# Binding ChaB with a helical minibinder

This site on the ChaB protein from Actinokineospora mixes charged side chains with aromatic rings, methionines and proline. A binder has to cover the nonpolar surfaces while offering partners to the polar groups it shields from water.

Target sequence: MPRPTSPKTLSQTHELVMSFRPAYTAPPADWKAFREKAARLYTEIADIDRHHHHEAMAWASSEREKAAEIGRAMREARAVEAK

Starting binder, 64 residues: SMSAEEQLEKLKEIFEEAEPSDSDKELYELALEYAEDPEEAVEALLGVLDGITEKPIAEYFANQ

Predicted starting complex, target first:
Amino acid sequence: MPRPTSPKTLSQTHELVMSFRPAYTAPPADWKAFREKAARLYTEIADIDRHHHHEAMAWASSEREKAAEIGRAMREARAVEAK
Amino acid sequence: SMSAEEQLEKLKEIFEEAEPSDSDKELYELALEYAEDPEEAVEALLGVLDGITEKPIAEYFANQ
């Protein structure tokens, strides 16, 4: 069976990340998981596409922060619901 | 693999499917206006799309 081609550039990484982007109505857990996976992919490409190392790391950091924001919102919602 | 131009066209389709508000459309037009090349446009539109997703996530929690 053919396997997805591993990205070799930051541009190809954007393409791959777009390919599993959730629907805008997806629940927060799906968006958090998407952001975490994207962050891993951008971190990995930073050492492959070395010409774009710093830019790739900036994308990874941005995706990690977005995932953390969703995680904080999920924890806050559970705390409110428990009251 | 997709060129930056092809990625840009895919992002435009995703943007239209995201049911953008009038203010989302203004940000979209500004992102395309300021971008100096297709790679810059792709990255700008990814930022616009991220902003669109924040509203449904916030509403999900407000309606819990």

All structures and binding outcomes here are computed, and none is measured. Each trial mutates the parent, the best design so far, and is compared with it.

Trial 1. Q: Is E43I with D50Q deleterious to binding? A: Yes, strongly so in the prediction. In the parent's helix 3, E43 hydrogen-bonds to target H14, and D50 forms salt bridges with target R21, R35 and K66. The variant has no reliable bound pose, plausibly because those interactions depend on the carboxylates it removes. The parent stays.

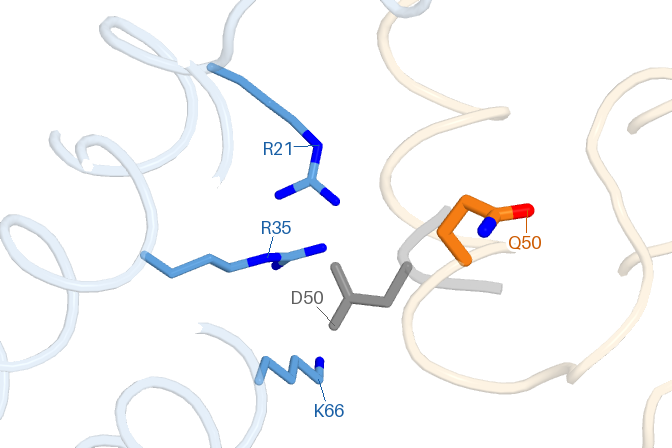
D50Q beside target R21, R35 and K66, with the old side chain gray, the new one orange and target residues blue. The close-ups each come from a single predicted structure, whose polar contacts are dashed; the discussion ignores those that don't recur across predictions.

Trial 2. Q: Gain, loss or no change from L49Q with D50Q? A: A large predicted loss. Binder L49 only grazes target R21, while its neighbor D50 engages the basic cluster. The variant cannot be placed with confidence. Neutral glutamine cannot form salt bridges, which makes D50Q a suspect, but its effect is not isolated.

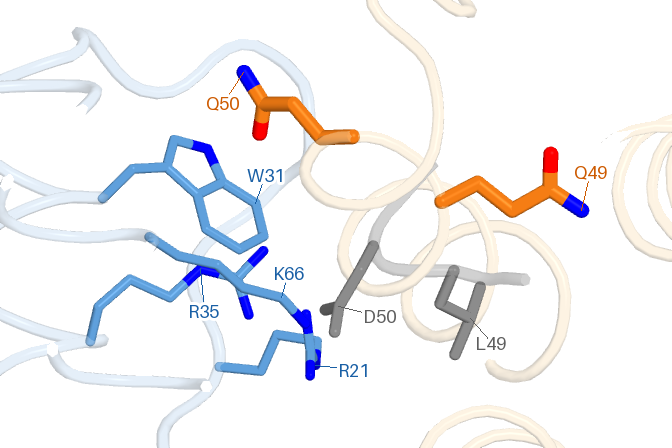
L49Q and D50Q with target R21, W31, R35 and K66.

Trial 3. Q: What happens to binding with F61W? A: It is predicted to get much weaker. Binder F61, late in helix 3, rests against target P28, A73, M74 and A77. The larger indole may fit this nonpolar patch poorly, though no dependable pose is available to show a clash.

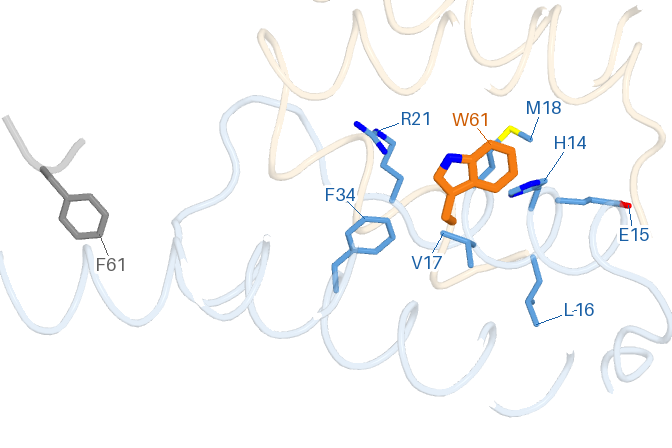
F61W laid onto the parent's pose, with target residues including H14, M18, R21 and F34.

Trial 4. Q: If the binder differs from the parent only by Q7I, how does its affinity compare? A: Much lower affinity is expected. Q7, in binder helix 1, hydrogen-bonds to target S11, including its backbone, and lies against E15 and M18. Isoleucine's side chain cannot hydrogen-bond, which may explain why no convincing complex emerges.

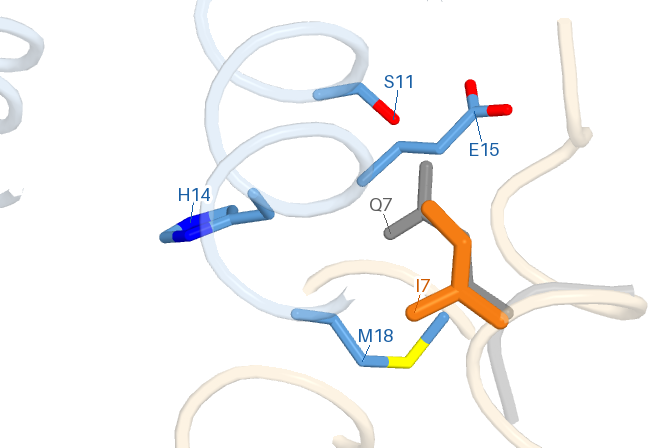
Q7I with target S11, H14, E15 and M18.

Trial 5. Q: Does E43R with L46M harm binding? A: Yes, the predicted harm is large. Binder E43 and L46 both lie against target H14 and W59. One mutation reverses a charge and the other replaces a branched side chain with a more flexible one. Either could disturb the fit, and the variant's placement is uncertain.

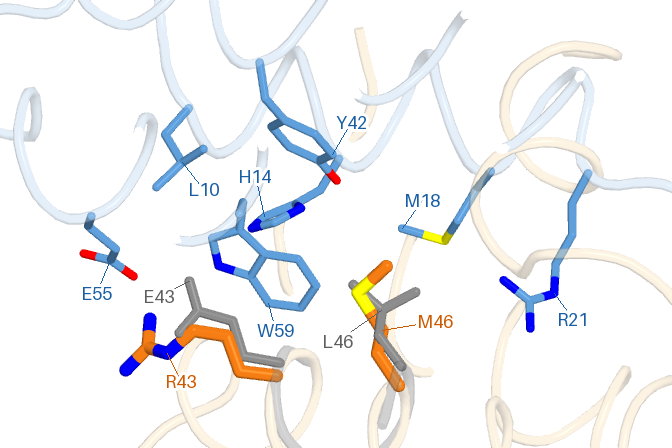
E43R and L46M laid onto the parent's pose, near target H14, M18, E55 and W59.

Trial 6. Q: Gain, loss or no change from M2N, E43N and L49W? A: A large computed loss. Binder M2, in the opening loop, touches target E15 and hydrogen-bonds to it through the backbone. The variant also shortens the partner of target H14 and adds bulk near target R21. Without a trustworthy pose, the cause is unresolved.

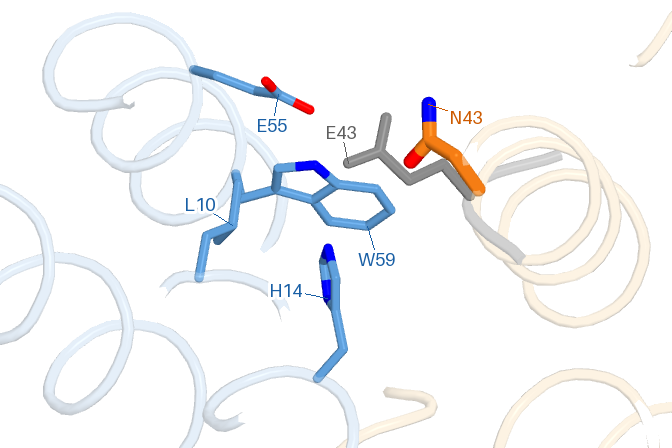
E43N laid onto the parent's pose, with target L10, H14, E55 and W59.

Trial 7. Q: What happens if we go with E16S, G47K and T53V? A: Predicted binding improves, and this becomes the parent. Binder position 16 has no steady target contact before or after. In helix 3, K47 reaches target W59, where glycine made no lasting contact. V53 keeps threonine's contact with target W31 and adds Y24, although binder P56 loosens against Y24. Lysine's long hydrocarbon stem and valine's methyl groups both suit aromatic surfaces, but the credit cannot be divided.

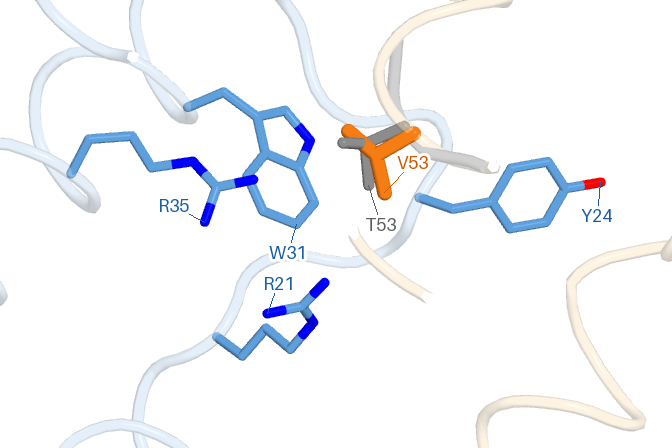
T53V with target R21, Y24, W31 and R35.

Trial 8. Q: Imagine the parent with M2F and Y60D. How does its affinity compare? A: It is predicted to be much lower, with no credible pose. Binder M2 contacts target E15, and binder Y60 leans on target P28. A carboxylate is probably a poor partner for proline's nonpolar ring, though the phenylalanine could also contribute. Neither mutation is kept.

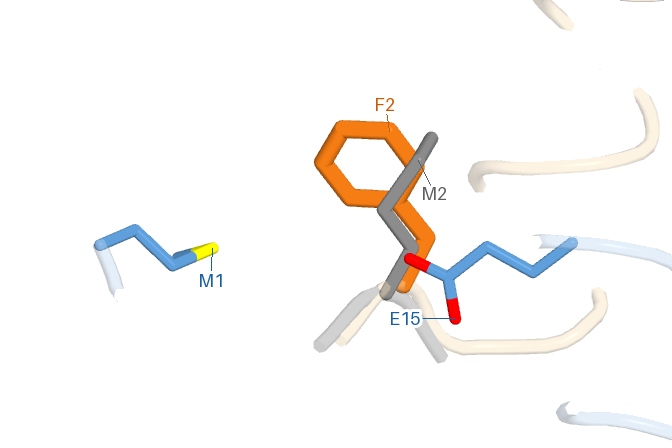
M2F with target M1 and E15.

Trial 9. Q: Is E43N alone deleterious? A: Yes, severely so in the prediction. Binder E43 hydrogen-bonds to target H14 and rests against H14 and W59, but sits near the like-charged target E55. Asparagine would remove that repulsion, yet the complex becomes uncertain. Glutamate's reach and hydrogen bonding seem to outweigh the cost of its acidic neighbor.

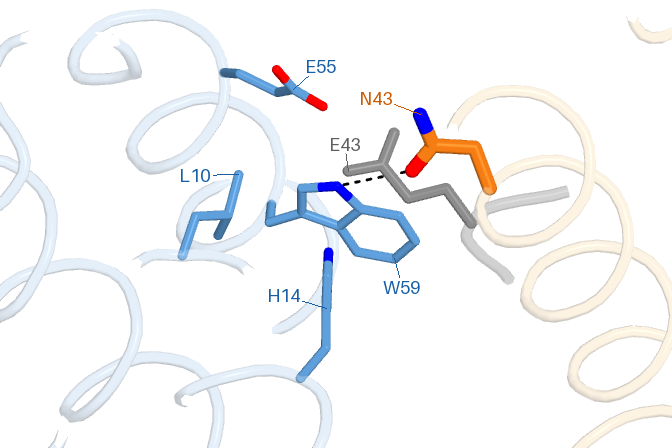
E43N with target L10, H14, E55 and W59.

Trial 10. Q: Gain, loss or no change from P56A with Y60T? A: A large predicted gain, and both are carried forward. Binder A56 only brushes target Y24, as proline did, and T60 has less contact with target P28 than tyrosine had. The contacts do not explain the gain. Alanine may steady helix 3, since it restores the backbone NH that proline lacks.

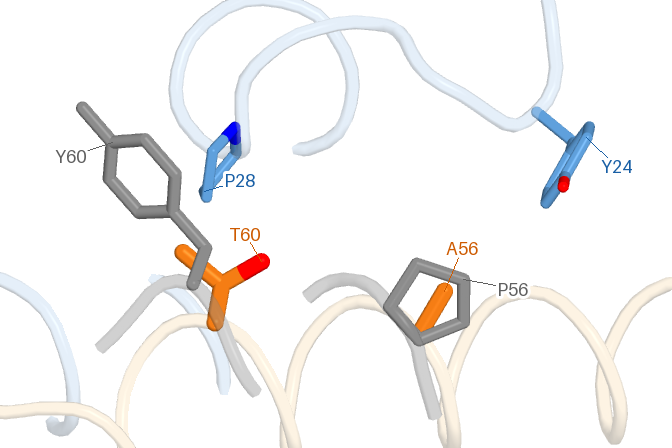
P56A and Y60T with target Y24 and P28.

Trial 11. Q: What happens to binding with D37N? A: It is predicted to stay roughly unchanged. This binder loop position has no steady target contact as either acid or amide, so its charge appears to matter little. The parent keeps D37.

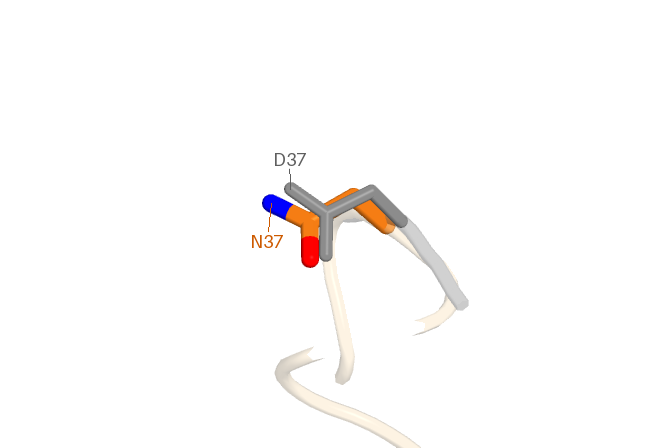
D37N, with no target residue close enough to be drawn.

Trial 12. Q: How does a version carrying A18K, E43L and E54L compare with the parent? A: Its expected affinity is much lower. In this parent, A18 sits against target Y24, E43 bonds to target H14, and E54 forms a salt bridge with target R35 while touching K66. Lysine may crowd Y24, and leucines cannot replace the polar interactions, but no reliable pose separates these possibilities.

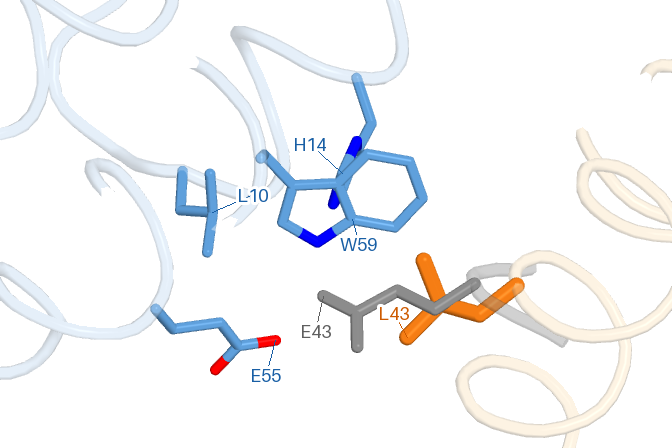
E43L with target L10, H14, E55 and W59.

Trial 13. Q: Is T60Y deleterious to binding? A: No, it is predicted to be advantageous and gives the new parent. Threonine scarcely reaches target P28, whereas the restored tyrosine lies against it, a favorable pairing of aromatic ring and proline. Binder L49 also settles against target R21. This design differs from that of trial 7 only by P56A, so the gain in trial 10 can now be traced to the alanine.

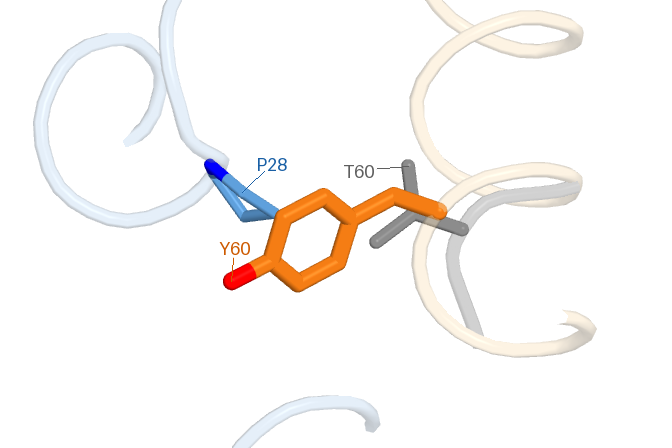
T60Y with target P28.

Trial 14. Q: Gain, loss or no change from S1M, Q7I and K47D? A: A large modelled loss. Binder M1 gains contact with target Q12, and binder K10 with target M18. However, I7 stays against target E15 and M18 without the hydrogen bonds to S11, and D47 hardly reaches target W59. Binder loop residue E19, which in the parent touches and hydrogen-bonds to target Y24, lets go, and L49 slips from target R21. The added contacts apparently cannot compensate.

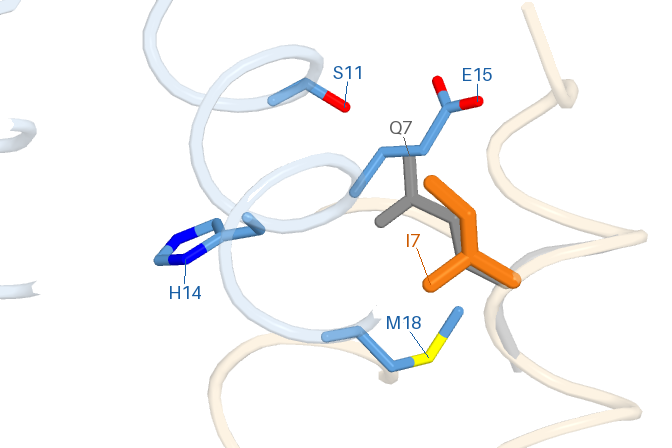
Q7I with target S11, H14, E15 and M18.

Trial 15. Q: What happens if we go with Q7R and I14V? A: Predicted binding gets much weaker. Binder R7 still hydrogen-bonds to target S11, but no longer to its backbone, and V14 gives up a faint contact with target R21. Binder E39 gains a bond to S11, while M2 loses packing against target E15 and E19 leaves target Y24. The particular geometry of glutamine at S11 may matter more than simply having a donor there.

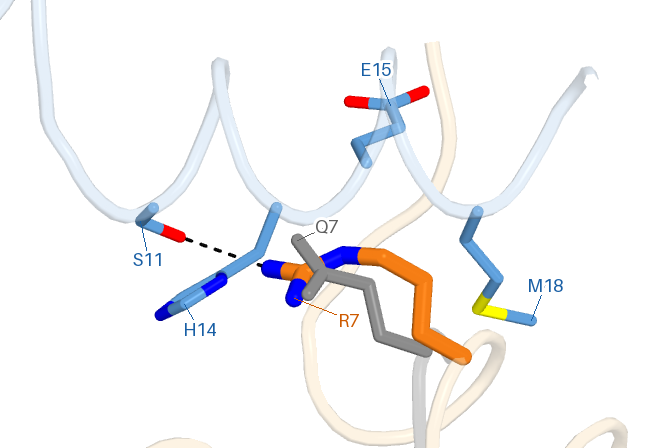
Q7R with target S11, H14, E15 and M18.

Trial 16. Q: Suppose the parent takes M2F, L49F and A56V. How does its affinity compare? A: The computed affinity is much lower. Binder F2 keeps the interactions with target E15 and adds target M1, and V56 makes fuller contact with target Y24. Yet F49 only skims target R21, and E19 loses its hold on Y24. Larger nonpolar side chains do not ensure a better fit, though no single mutation can be blamed.

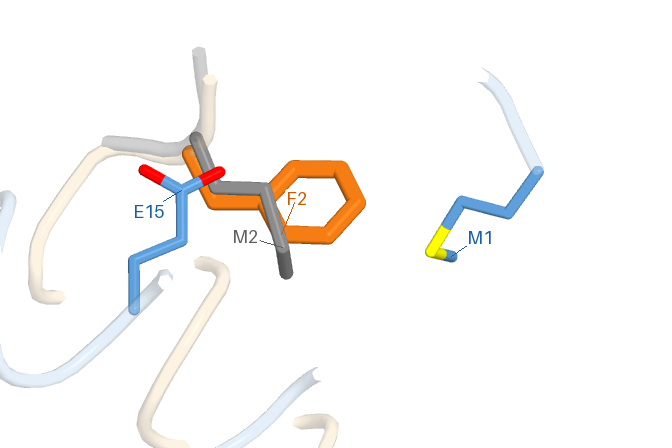
M2F with target M1 and E15.

Trial 17. Q: Are E19D, D50E and F61M together deleterious? A: Yes, greatly so by prediction. The shorter binder D19 misses target Y24. E50 keeps salt bridges to target R21 and R35, but loses the one to K66 and approaches the like-charged E63. M61 no longer reaches target A77. Elsewhere, binder Y60 gains target P27 and Q7 loses a bond to target S11. Preserving charge and hydrophobicity seems insufficient when length and shape change.

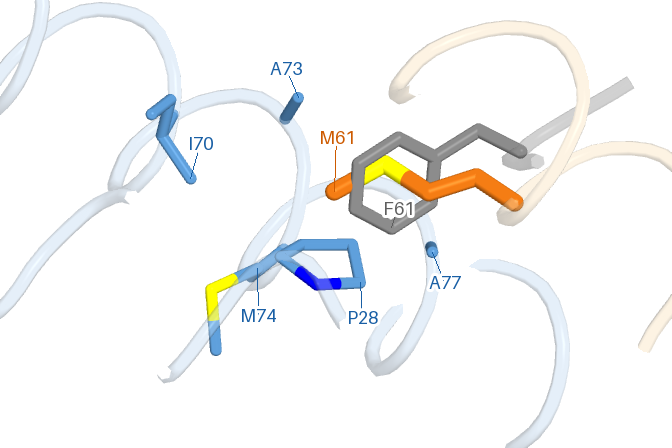
F61M with target P28, I70, A73, M74 and A77.

Trial 18. Q: Gain, loss or no change from L49Q alone? A: A large predicted loss. Binder L49 lies against target R21, whereas glutamine only grazes R21 and Y24. Binder E19 also loses its hydrogen bond and packing with target Y24. Leucine may cover arginine's hydrocarbon stem and help seat the neighboring contacts in a way a polar amide cannot.

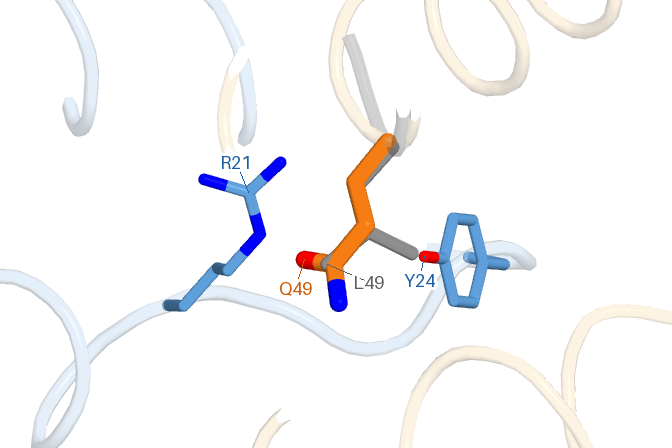
L49Q with target R21 and Y24.

Trial 19. Q: What happens to binding with Q7T and F61Y? A: It is predicted to get weaker, so the parent stays. Binder T7 retains target M18 but loses E15 and the bonds to S11. Y61 touches the same target residues as phenylalanine. Binder K10 and E39 gain contact with target M18 and S11, respectively, while L49 loses R21. The contacts point toward Q7T, although a cost from the new tyrosine hydroxyl cannot be excluded.

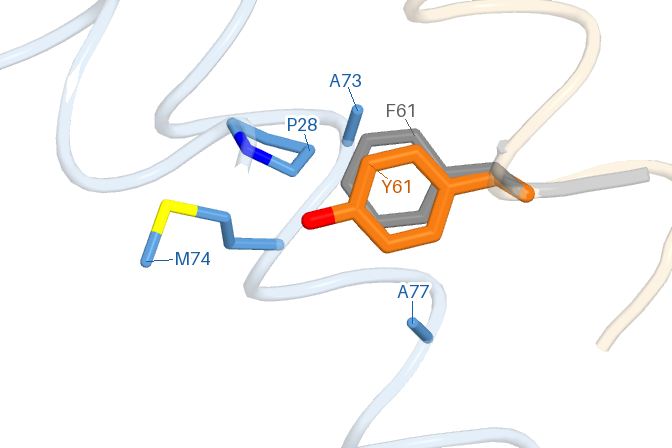
F61Y with target P28, A73, M74 and A77.

The best design overall comes from trial 13. It carries E16S, G47K, T53V and P56A, has a confidently modelled interface, and is predicted to bind far better than the starting binder.

Final sequence: SMSAEEQLEKLKEIFSEAEPSDSDKELYELALEYAEDPEEAVEALLKVLDGIVEKAIAEYFANQ

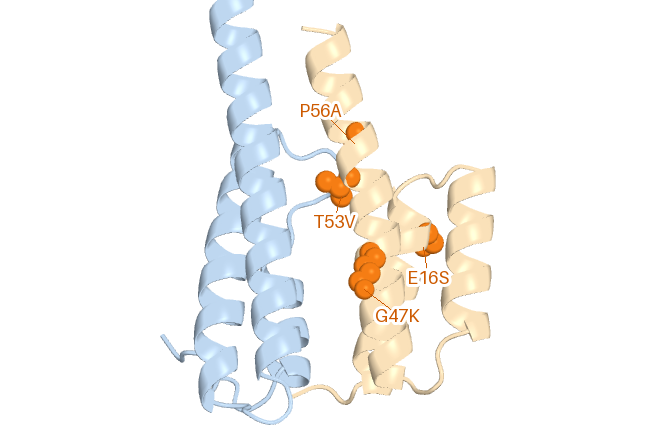
The whole final complex, with the target pale blue, the binder pale orange and the side chains that differ from the start as orange spheres.

For this target, the predictions favor precisely placed polar anchors: binder Q7 for target S11, E43 for target H14, and D50 for the basic cluster of R21, R35 and K66. Single mutations support Q7 and E43, while the case for D50 rests on its contacts and on combined changes. The bond from binder E19 to target Y24 also looks worth keeping, since it disappears in several variants predicted to bind more weakly.

Around these anchors, the predictions favor nonpolar surface along helix 3: leucine at 49 against target R21, tyrosine at 60 against target P28, and phenylalanine at 61 against target P28, A73, M74 and A77. Binder L46 and K47 cover target W59, and V53 and I57 cover target W31, though their individual contributions are untested. Alanine is preferred over proline at 56. The changes to avoid are neutralizing or resizing the anchors, putting glutamine at 49, removing the ring at 60, and enlarging 61 to tryptophan.